# Mutating a minibinder against an Imm-5-like domain-containing protein

The target is an Imm-5-like domain-containing protein.

Target sequence: MRKILFSRESACIQPLRSLIEKQTHKTLVLWALDCTPRFLDIFEKDFPNEKRPRELIGIAKQWAKGEVKMPVAKKAIHAAHNAATDAEGYPAAQAAARAIGHAAATIHVETHALGIVFYGLTALVYAEKPDDFDAFVTKECNWFLDRLKYWEANHDKVDMTWASFLRDENAPNKEALLRKKLKVKDQDMSVNSKPLFSMS

Starting minibinder: GLEDMDSDDLAMRLYKLNKRYVALERAGKAGSREGREVAREAKAVAQELLRRGSIGQALLLLDDEEEEDFDRVVEAMAAQ

Here is the predicted structure of the unmutated complex.
């Protein structure tokens, strides 16, 4: 069983990827946390006594509000990652726990937002085992998109104290700095490369 | 190839390469053949994670001391 069924190049993900790239960090955090109950239900169906993913969701909410510090949050993310490792042989639960990990990590770095979709869609597919894969994936991508549109419209209506690092709109983009330092182009594909879309 | 590996697996691999480079550095072997080979592999893994937009998965594995060490490992990667 493959651990991930989707990538950045998956056609079904492109509208969602495009909208994610337009969002503020705060919107993505709200959206990420909003997505986690579905993944938690999938995980706890197979592992009702494993609480590390549920505990991570609680800690992530506190982290976004500045009520816990990064070392506590990172430790909880590692613990949820270990719960995903322990879920080997249960591909829906394993993907769900990883999706929760990426949702929490979005609080720190917004680029984790796509990981929610990659693992979350994978978890939903393995849990549902749909007869019509394309129809199911389209429906679930629309759910992710509709939830993101909701938070795009409603993020400024949340009565919440935000952690200081989430209030800093001018914080350096660490990924961009590393990309420049290691000489990685924004698109790492040359015109002489085999077209990726032909691999379907 | 690296293109076929799951991003979480690549992140763990980069983490382990960072730890190995720092161990070599502390033993005075950063400039050795092994040190350069570790830095070269770390660069390749980091570049693939950057291409995917997934480098944050590796950065999140680092504790505060390891983040400081990583800055030196990045310099070694850039020198390759």
């Amino acid at each position: 069983m493959r651990k991930i069924l989707f990538s950045r190049e998956s056609a079904c993900i492109q509208p969602l990827r495009s909208l994610i790239e337009k969002q503020t960090h705060k919107t993505l955090v709200l959206w990420a946390l909003d997505c986690t109950p579905r993944f938690l239900d999938i995980f706890e169906k197979d592992f009702p006594n494993e609480k590390r993913p549920r505990e991570l969701i609680g800690i992530a909410k506190q982290w976004a509000k500045g009520e816990v510090k990064m070392p506590v949050a990172k430790k909880a993310i590692h613990a949820a990652h270990n719960a995903a490792t322990d879920a080997e042989g249960y591909p829906a639960a394993q993907a769900a726990a990883r999706a929760i990990g990426h949702a929490a990590a979005t609080i720190h770095v917004e680029t984790h937002a796509l990981g929610i979709v990659f693992y979350g869609l994978t978890a939903l597919v393995y849990a549902e085992k749909p007869d019509d894969f394309d129809a199911f994936v389209t429906k679930e991508c629309n759910w992710f998109l509709d939830r993101l549109k909701y938070w795009e419209a409603n993020h400024d209506k949340v009565d919440m104290t935000w952690a200081s690092f989430l209030r800093d709109e001018n914080a350096p983009n660490k990924e961009a700095l590393l990309r420049k330092k290691l000489k990685v182009k924004d698109q790492d594909m040359s015109v002489n490369s085999k077209p990726l879309f032909s691999m379907s | 190839g690296l293109e076929d590996m799951d991003s979480d697996d690549l992140a763990m691999r980069l983490y382990k390469l960072n730890k190995r480079y720092v161990a070599l550095e502390r033993a005075g072997k950063a400039g050795s053949r092994e040190g350069r080979e570790v830095a070269r592999e770390a660069k390749a893994v980091a570049q693939e994670l950057l291409r995917r937009g997934s480098i944050g998965q590796a950065l999140l594995l680092l504790d505060d001391e390891e983040e400081e060490d990583f800055d030196r490992v990045v310099e070694a990667m850039a020198a390759q």

All structures and changes in binding described here are computed predictions, and none has been confirmed by experiment.

## L61Y

What happens when Leu61, in the binder's third helix, becomes a tyrosine? The variant scores below the starting design. Leu61 rests against the target's His78, and with tyrosine there the binder cannot be placed on the target with confidence. The larger, more rigid side chain may fit poorly where leucine sits. The starting design remains the running best.

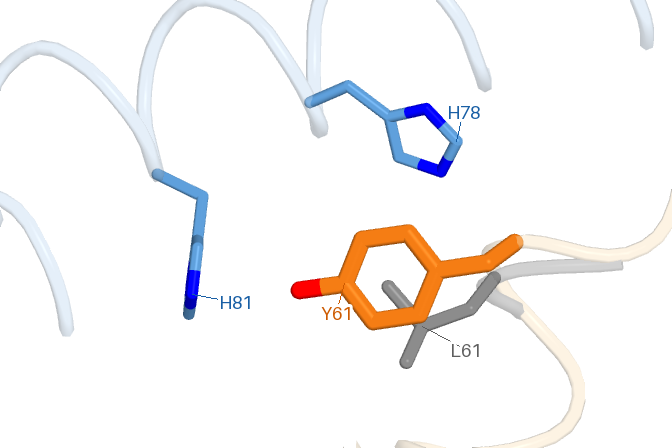
L61Y laid onto the earlier design's pose, with the old side chain in gray, the new one in orange, and target residues His78 and His81 in blue. Each close-up shows one of several predicted models, with close polar atoms joined by dashes; a bond that most other predictions lack is treated as absent in the text.

## E67D

How does a shorter acidic side chain fare at position 67, in the binder's fourth helix? E67D is expected to hurt binding and is dropped. Glu67 forms a salt bridge with the target's Lys74, while the variant yields no reliable model of the complex. Aspartate keeps the charge but is one methylene group shorter, which suggests that reach matters here.

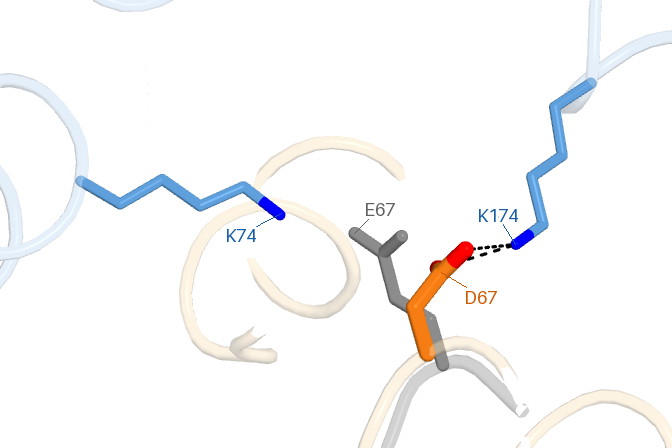
E67D with the target's Lys74 and Lys174.

## V74Y

What about replacing Val74, further along the same helix, with tyrosine? This variant scores below the running best. The binder's valine nestles against the target's Leu178 and Lys181, whose long hydrocarbon stem can also serve as a nonpolar surface. Tyrosine may be too bulky for this spot between helices, though its position is too uncertain to tell.

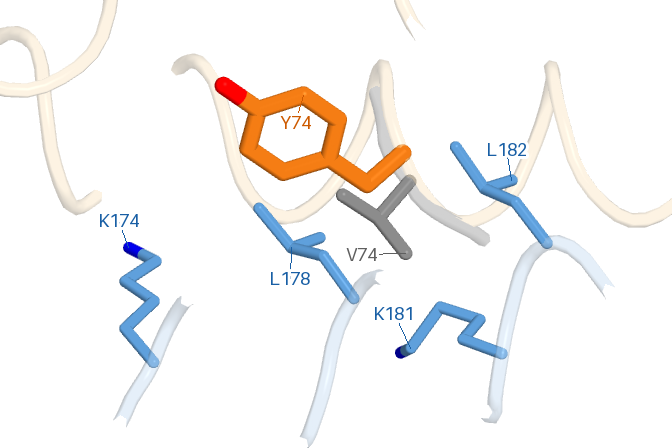
V74Y with target residues Lys174, Leu178, Lys181 and Leu182.

## L61T

Does a small, polar residue suit binder position 61? L61T is expected to hurt, so leucine stays. No dependable binding arrangement emerges to show what becomes of the contact with the target's His78. With both a larger and a smaller replacement falling short, leucine's particular shape and nonpolar character probably matter.

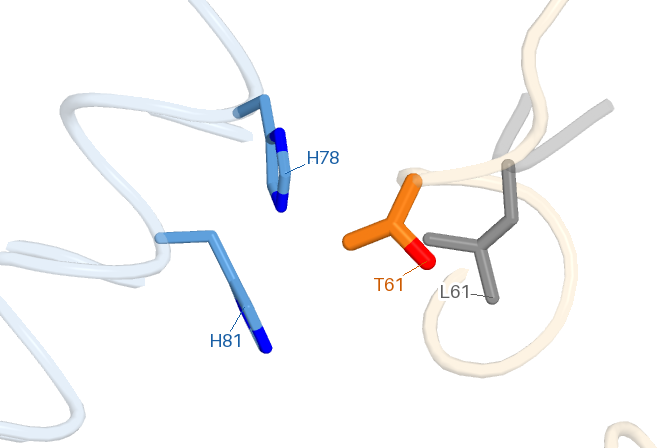
L61T beside the target's His78 and His81.

## A46K

What does a lysine do in place of Ala46, in the binder's second helix? The result scores below the running best. Alanine only grazes the target's Leu182, so there is little direct contact to lose, and the lysine variant has no trustworthy placement. The contacts do not explain this outcome.

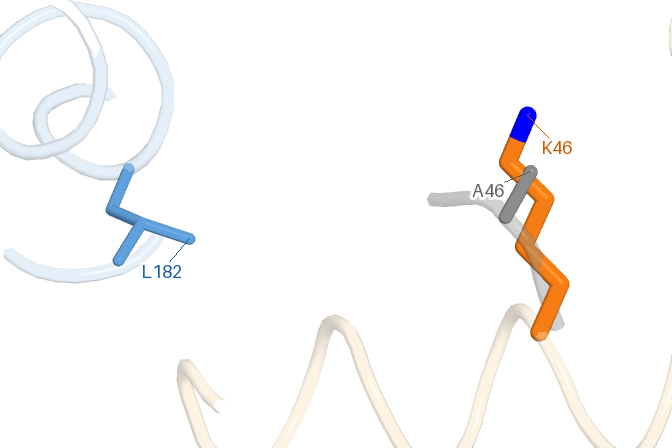
A46K with the target's Leu182.

## L50Y

How does the design respond to tyrosine at position 50, one helical turn further on? In this background, L50Y is expected to hurt. The binder's Leu50 lies among the target's Leu178, Arg179, Leu182 and Val184, and its backbone makes a hydrogen bond to Arg179. The variant's complex is uncertain. A ring may require some rearrangement of this patch that the design, as it stands, does not accommodate.

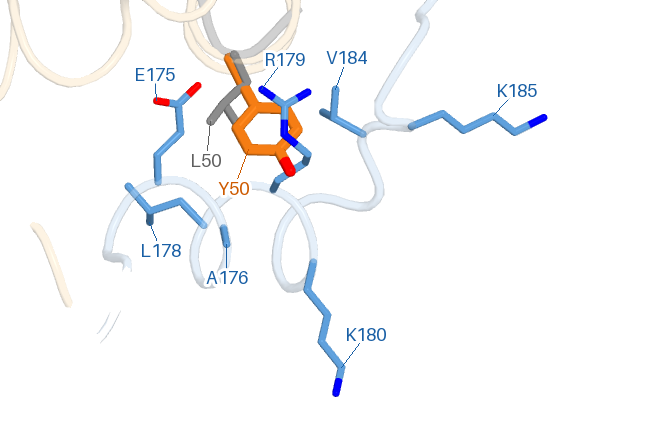
L50Y laid onto the earlier design's pose, with target residues including Leu178, Arg179 and Val184.

## Q57Y

What if Gln57, in the binder's third helix, becomes a tyrosine? Q57Y scores far above the starting design and becomes the running best. Glutamine hydrogen-bonds to the target's His102 and lies against both His102 and His112. Tyrosine still leans on His102, but it also touches the target's His81 and makes its hydrogen bond there.

The chemistry plausibly suits a histidine-rich surface, since tyrosine offers a flat ring for packing and a hydroxyl that can donate or accept a hydrogen bond. Contacts appear elsewhere too. The binder's Leu61 gains a backbone hydrogen bond to target His78 and a contact with target His81, and the binder's Glu67 gains a salt bridge with target Lys174. Part of the benefit may therefore come from better seating of the whole binder.

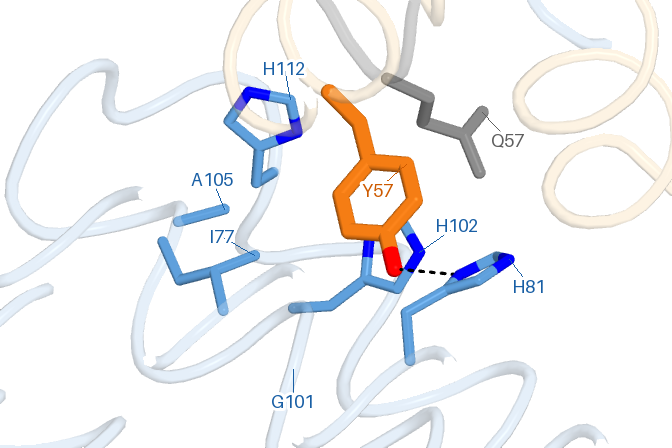
Q57Y among target residues including His81, His102 and His112.

## D8N

With Tyr57 in place, what comes of changing Asp8, in the binder's first helix, to its neutral counterpart? D8N is expected to hurt binding severely. In the running best, Asp8 sits against the target's His81, Arg98 and Tyr119, forming a salt bridge with Arg98 and a hydrogen bond to His102. The variant cannot be positioned reliably. Because asparagine is nearly the same size as aspartate, the lost negative charge is the likeliest cause.

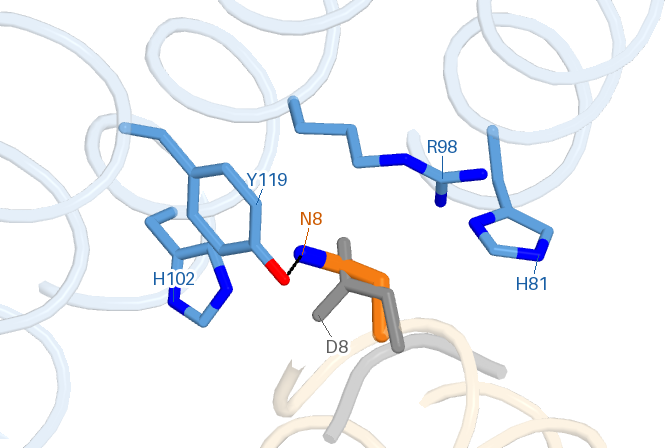
D8N with the target's His81, Arg98, His102 and Tyr119.

## D6S

Can serine stand in for Asp6, in the loop just before that helix? The variant scores far below the running best. The binder's Asp6 also pairs with the target's Arg98, and it both touches and hydrogen-bonds to the target's Tyr119. Serine is shorter and cannot form a salt bridge. There is no clear model of its contacts, but together with D8N, the result suggests that acidic groups around Arg98 are important.

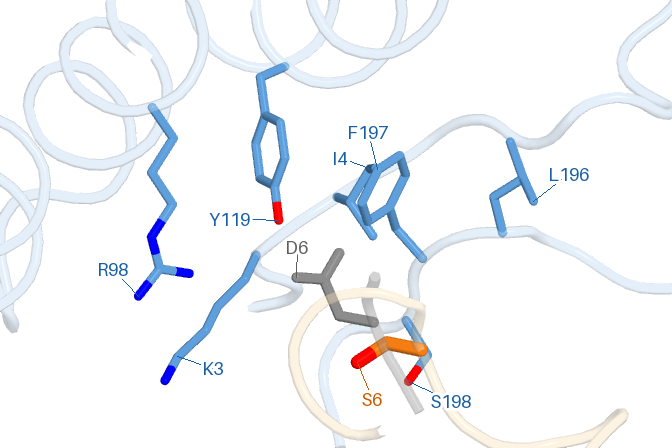
D6S with target residues including Lys3, Ile4, Arg98 and Tyr119.

## Y57E

How does an acidic residue fare at binder position 57? Y57E scores far below the running best, so the tyrosine is kept. The mutation removes the ring that lies against the target's His81 and His102, along with the hydrogen-bonding hydroxyl, and leaves the binding mode unresolved. Histidines are mostly uncharged at neutral pH, so they may offer little compensation for taking a carboxylate out of water.

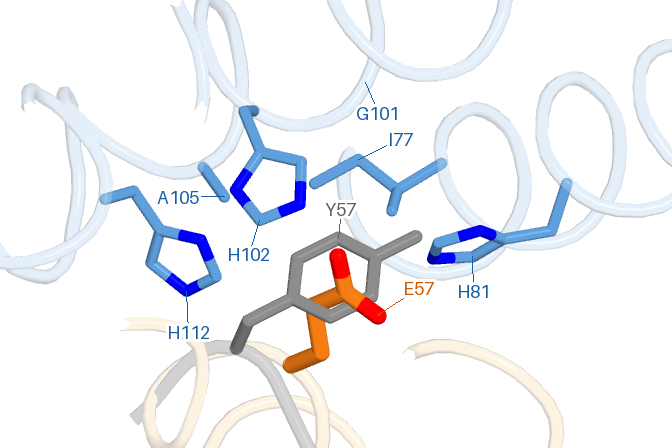
Y57E with target residues including His81, Gly101 and His102.

## L61V

Is valine, a smaller nonpolar residue, a workable substitute for the binder's Leu61? It is expected to hurt a great deal. Leucine now touches the target's His78 and His81, with a backbone hydrogen bond to His78, whereas the valine variant finds no convincing fit. Like threonine, valine is shorter than leucine, branches next to the backbone and is less comfortable in a helix. Being nonpolar is apparently not enough here.

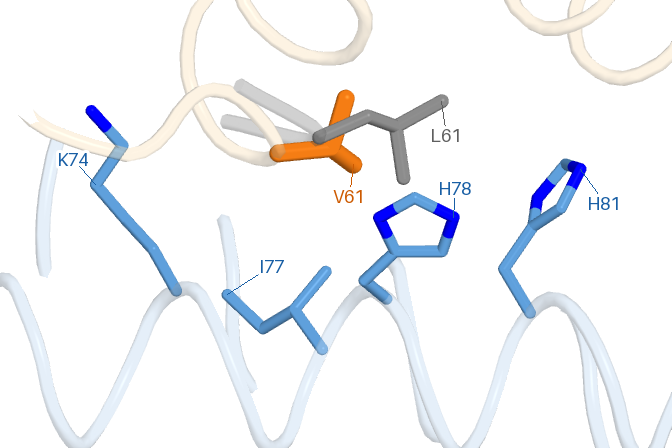
L61V laid onto the earlier design's pose, with the target's Lys74, Ile77, His78 and His81.

## G53R

What happens when Gly53, in the loop between the binder's second and third helices, becomes an arginine? G53R scores above the running best and is carried forward alongside Q57Y. Glycine only brushes the target's Thr111 and Glu175. Arginine reaches out to form salt bridges with the target's Asp186 and Asp188, although it also comes close to the positive charge of target Arg179. The attraction may outweigh that repulsion.

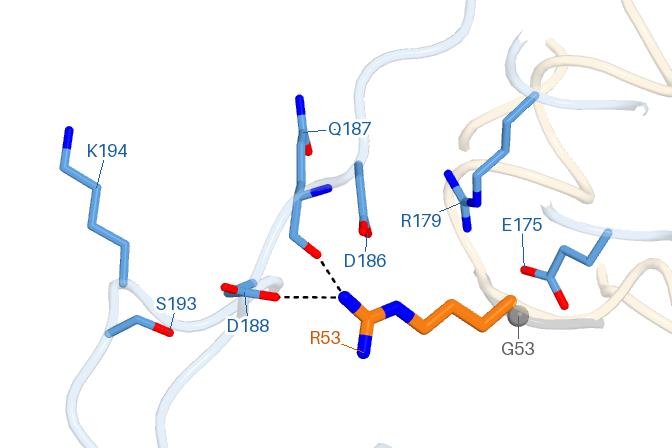
G53R with target residues including Arg179, Asp186 and Asp188.

## L50Y on the Q57Y+G53R background

How does L50Y fare now that the binder carries Tyr57 and Arg53? It scores about level with the running best and is not adopted. Tyrosine keeps leucine's contacts with the target's Arg179 and Val184, trades Leu178 and Leu182 for Glu175 and Met189, and loses the backbone hydrogen bond to Arg179.

Meanwhile, the binder's Arg53 is no longer close to target Arg179. It settles against the target's Arg8 and Met189 and hydrogen-bonds to the Met189 backbone. Gains and losses seem to cancel. Since the same mutation scores below the starting design when made alone, its predicted effect depends on the surrounding sequence.

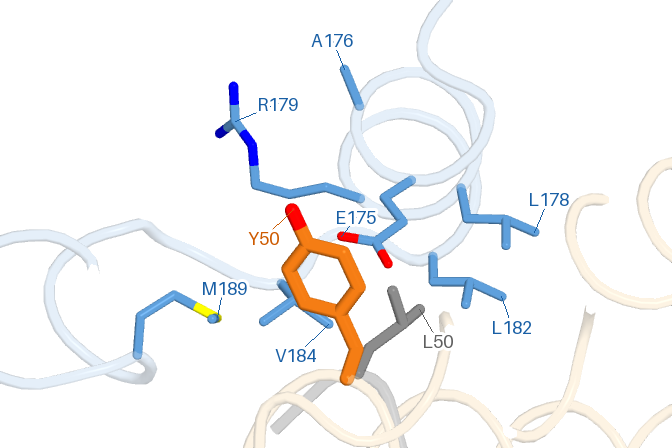
L50Y with target residues including Glu175, Arg179, Val184 and Met189.

## M77E

What does a glutamate do in place of Met77, in the binder's fourth helix? M77E is expected to make little difference, and methionine stays. Its contact with the target's Leu182 disappears, and glutamate finds no lasting partner. However, the binder's Val74 now touches Leu182, and the binder's Asp64 gains a salt bridge with target Lys74, which may make up for the loss.

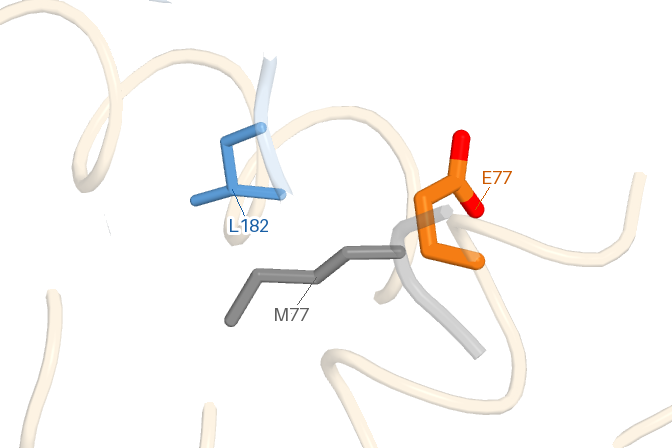
M77E with the target's Leu182.

## S7D

What about an aspartate in place of Ser7, between the binder's Asp6 and Asp8? S7D is expected to help, and it becomes the running best. Serine makes only glancing contact with the target's Tyr119, while Asp7 hydrogen-bonds to it through the binder's backbone. The neighboring Asp6 also gains a contact with the target's Ile4.

The new carboxylate has no salt bridge of its own, so its role may be indirect. Aspartate is often favorable at the start of a helix and could steady this segment against the target.

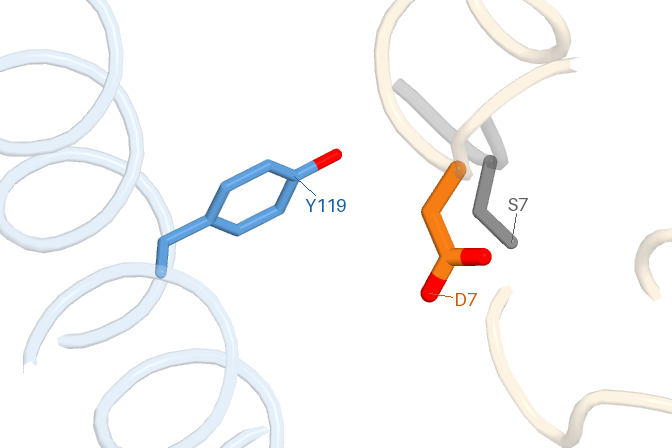
S7D with the target's Tyr119.

## The final design: S7D+G53R+Q57Y

The best design overall carries S7D+G53R+Q57Y. It scores far above the starting design, and its interface is predicted with confidence.

Final sequence: GLEDMDDDDLAMRLYKLNKRYVALERAGKAGSREGREVAREAKAVAQELLRRRSIGYALLLLDDEEEEDFDRVVEAMAAQ

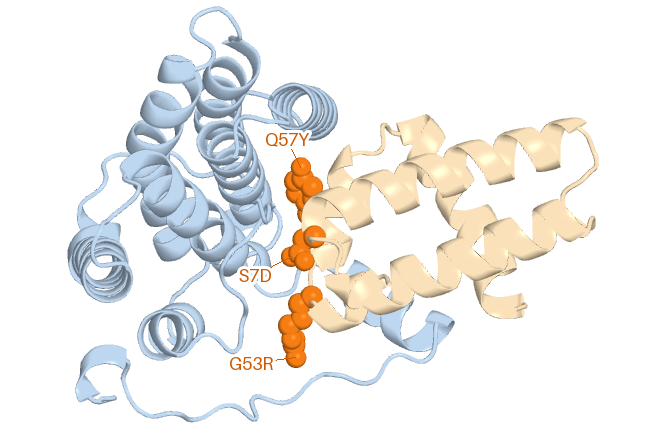
The whole final complex, with the target in pale blue, the binder in pale orange, and the side chains changed by S7D+G53R+Q57Y as orange spheres.

## What this target wants from a binder

At the target's histidine-rich surface, the predictions favor tyrosine at binder position 57, where it meets His81 and His102, and leucine at 61, against His78 and His81. Glutamine and glutamate score far below tyrosine at 57, and tyrosine, threonine and valine all score below leucine at 61.

Near the target's Arg98 and Tyr119, they favor an acidic start to the binder's first helix. Asp6 and Asp8 form salt bridges with Arg98, as does the untested Asp9, while Asp7 adds a backbone hydrogen bond to Tyr119. The neutral replacements tried at 6 and 8 are expected to hurt badly.

Along the target helix bearing Leu178 and Leu182, the modelled interface uses nonpolar binder residues, including Leu50 and Val74. Tyrosine scores below valine at 74 and at best level with leucine at 50. Lysine at binder position 46 is also disfavored, whereas position 77 tolerates glutamate.

Charged side chains appear to need reach. Glutamate is favored over aspartate at binder position 67, where it pairs with the target's Lys74 and Lys174 in the final design. Arginine is favored over glycine at 53, though the reason is less secure: its salt bridges to the target's Asp186 and Asp188 are absent from the final model, which places it near the target's positively charged Arg8 and Arg179.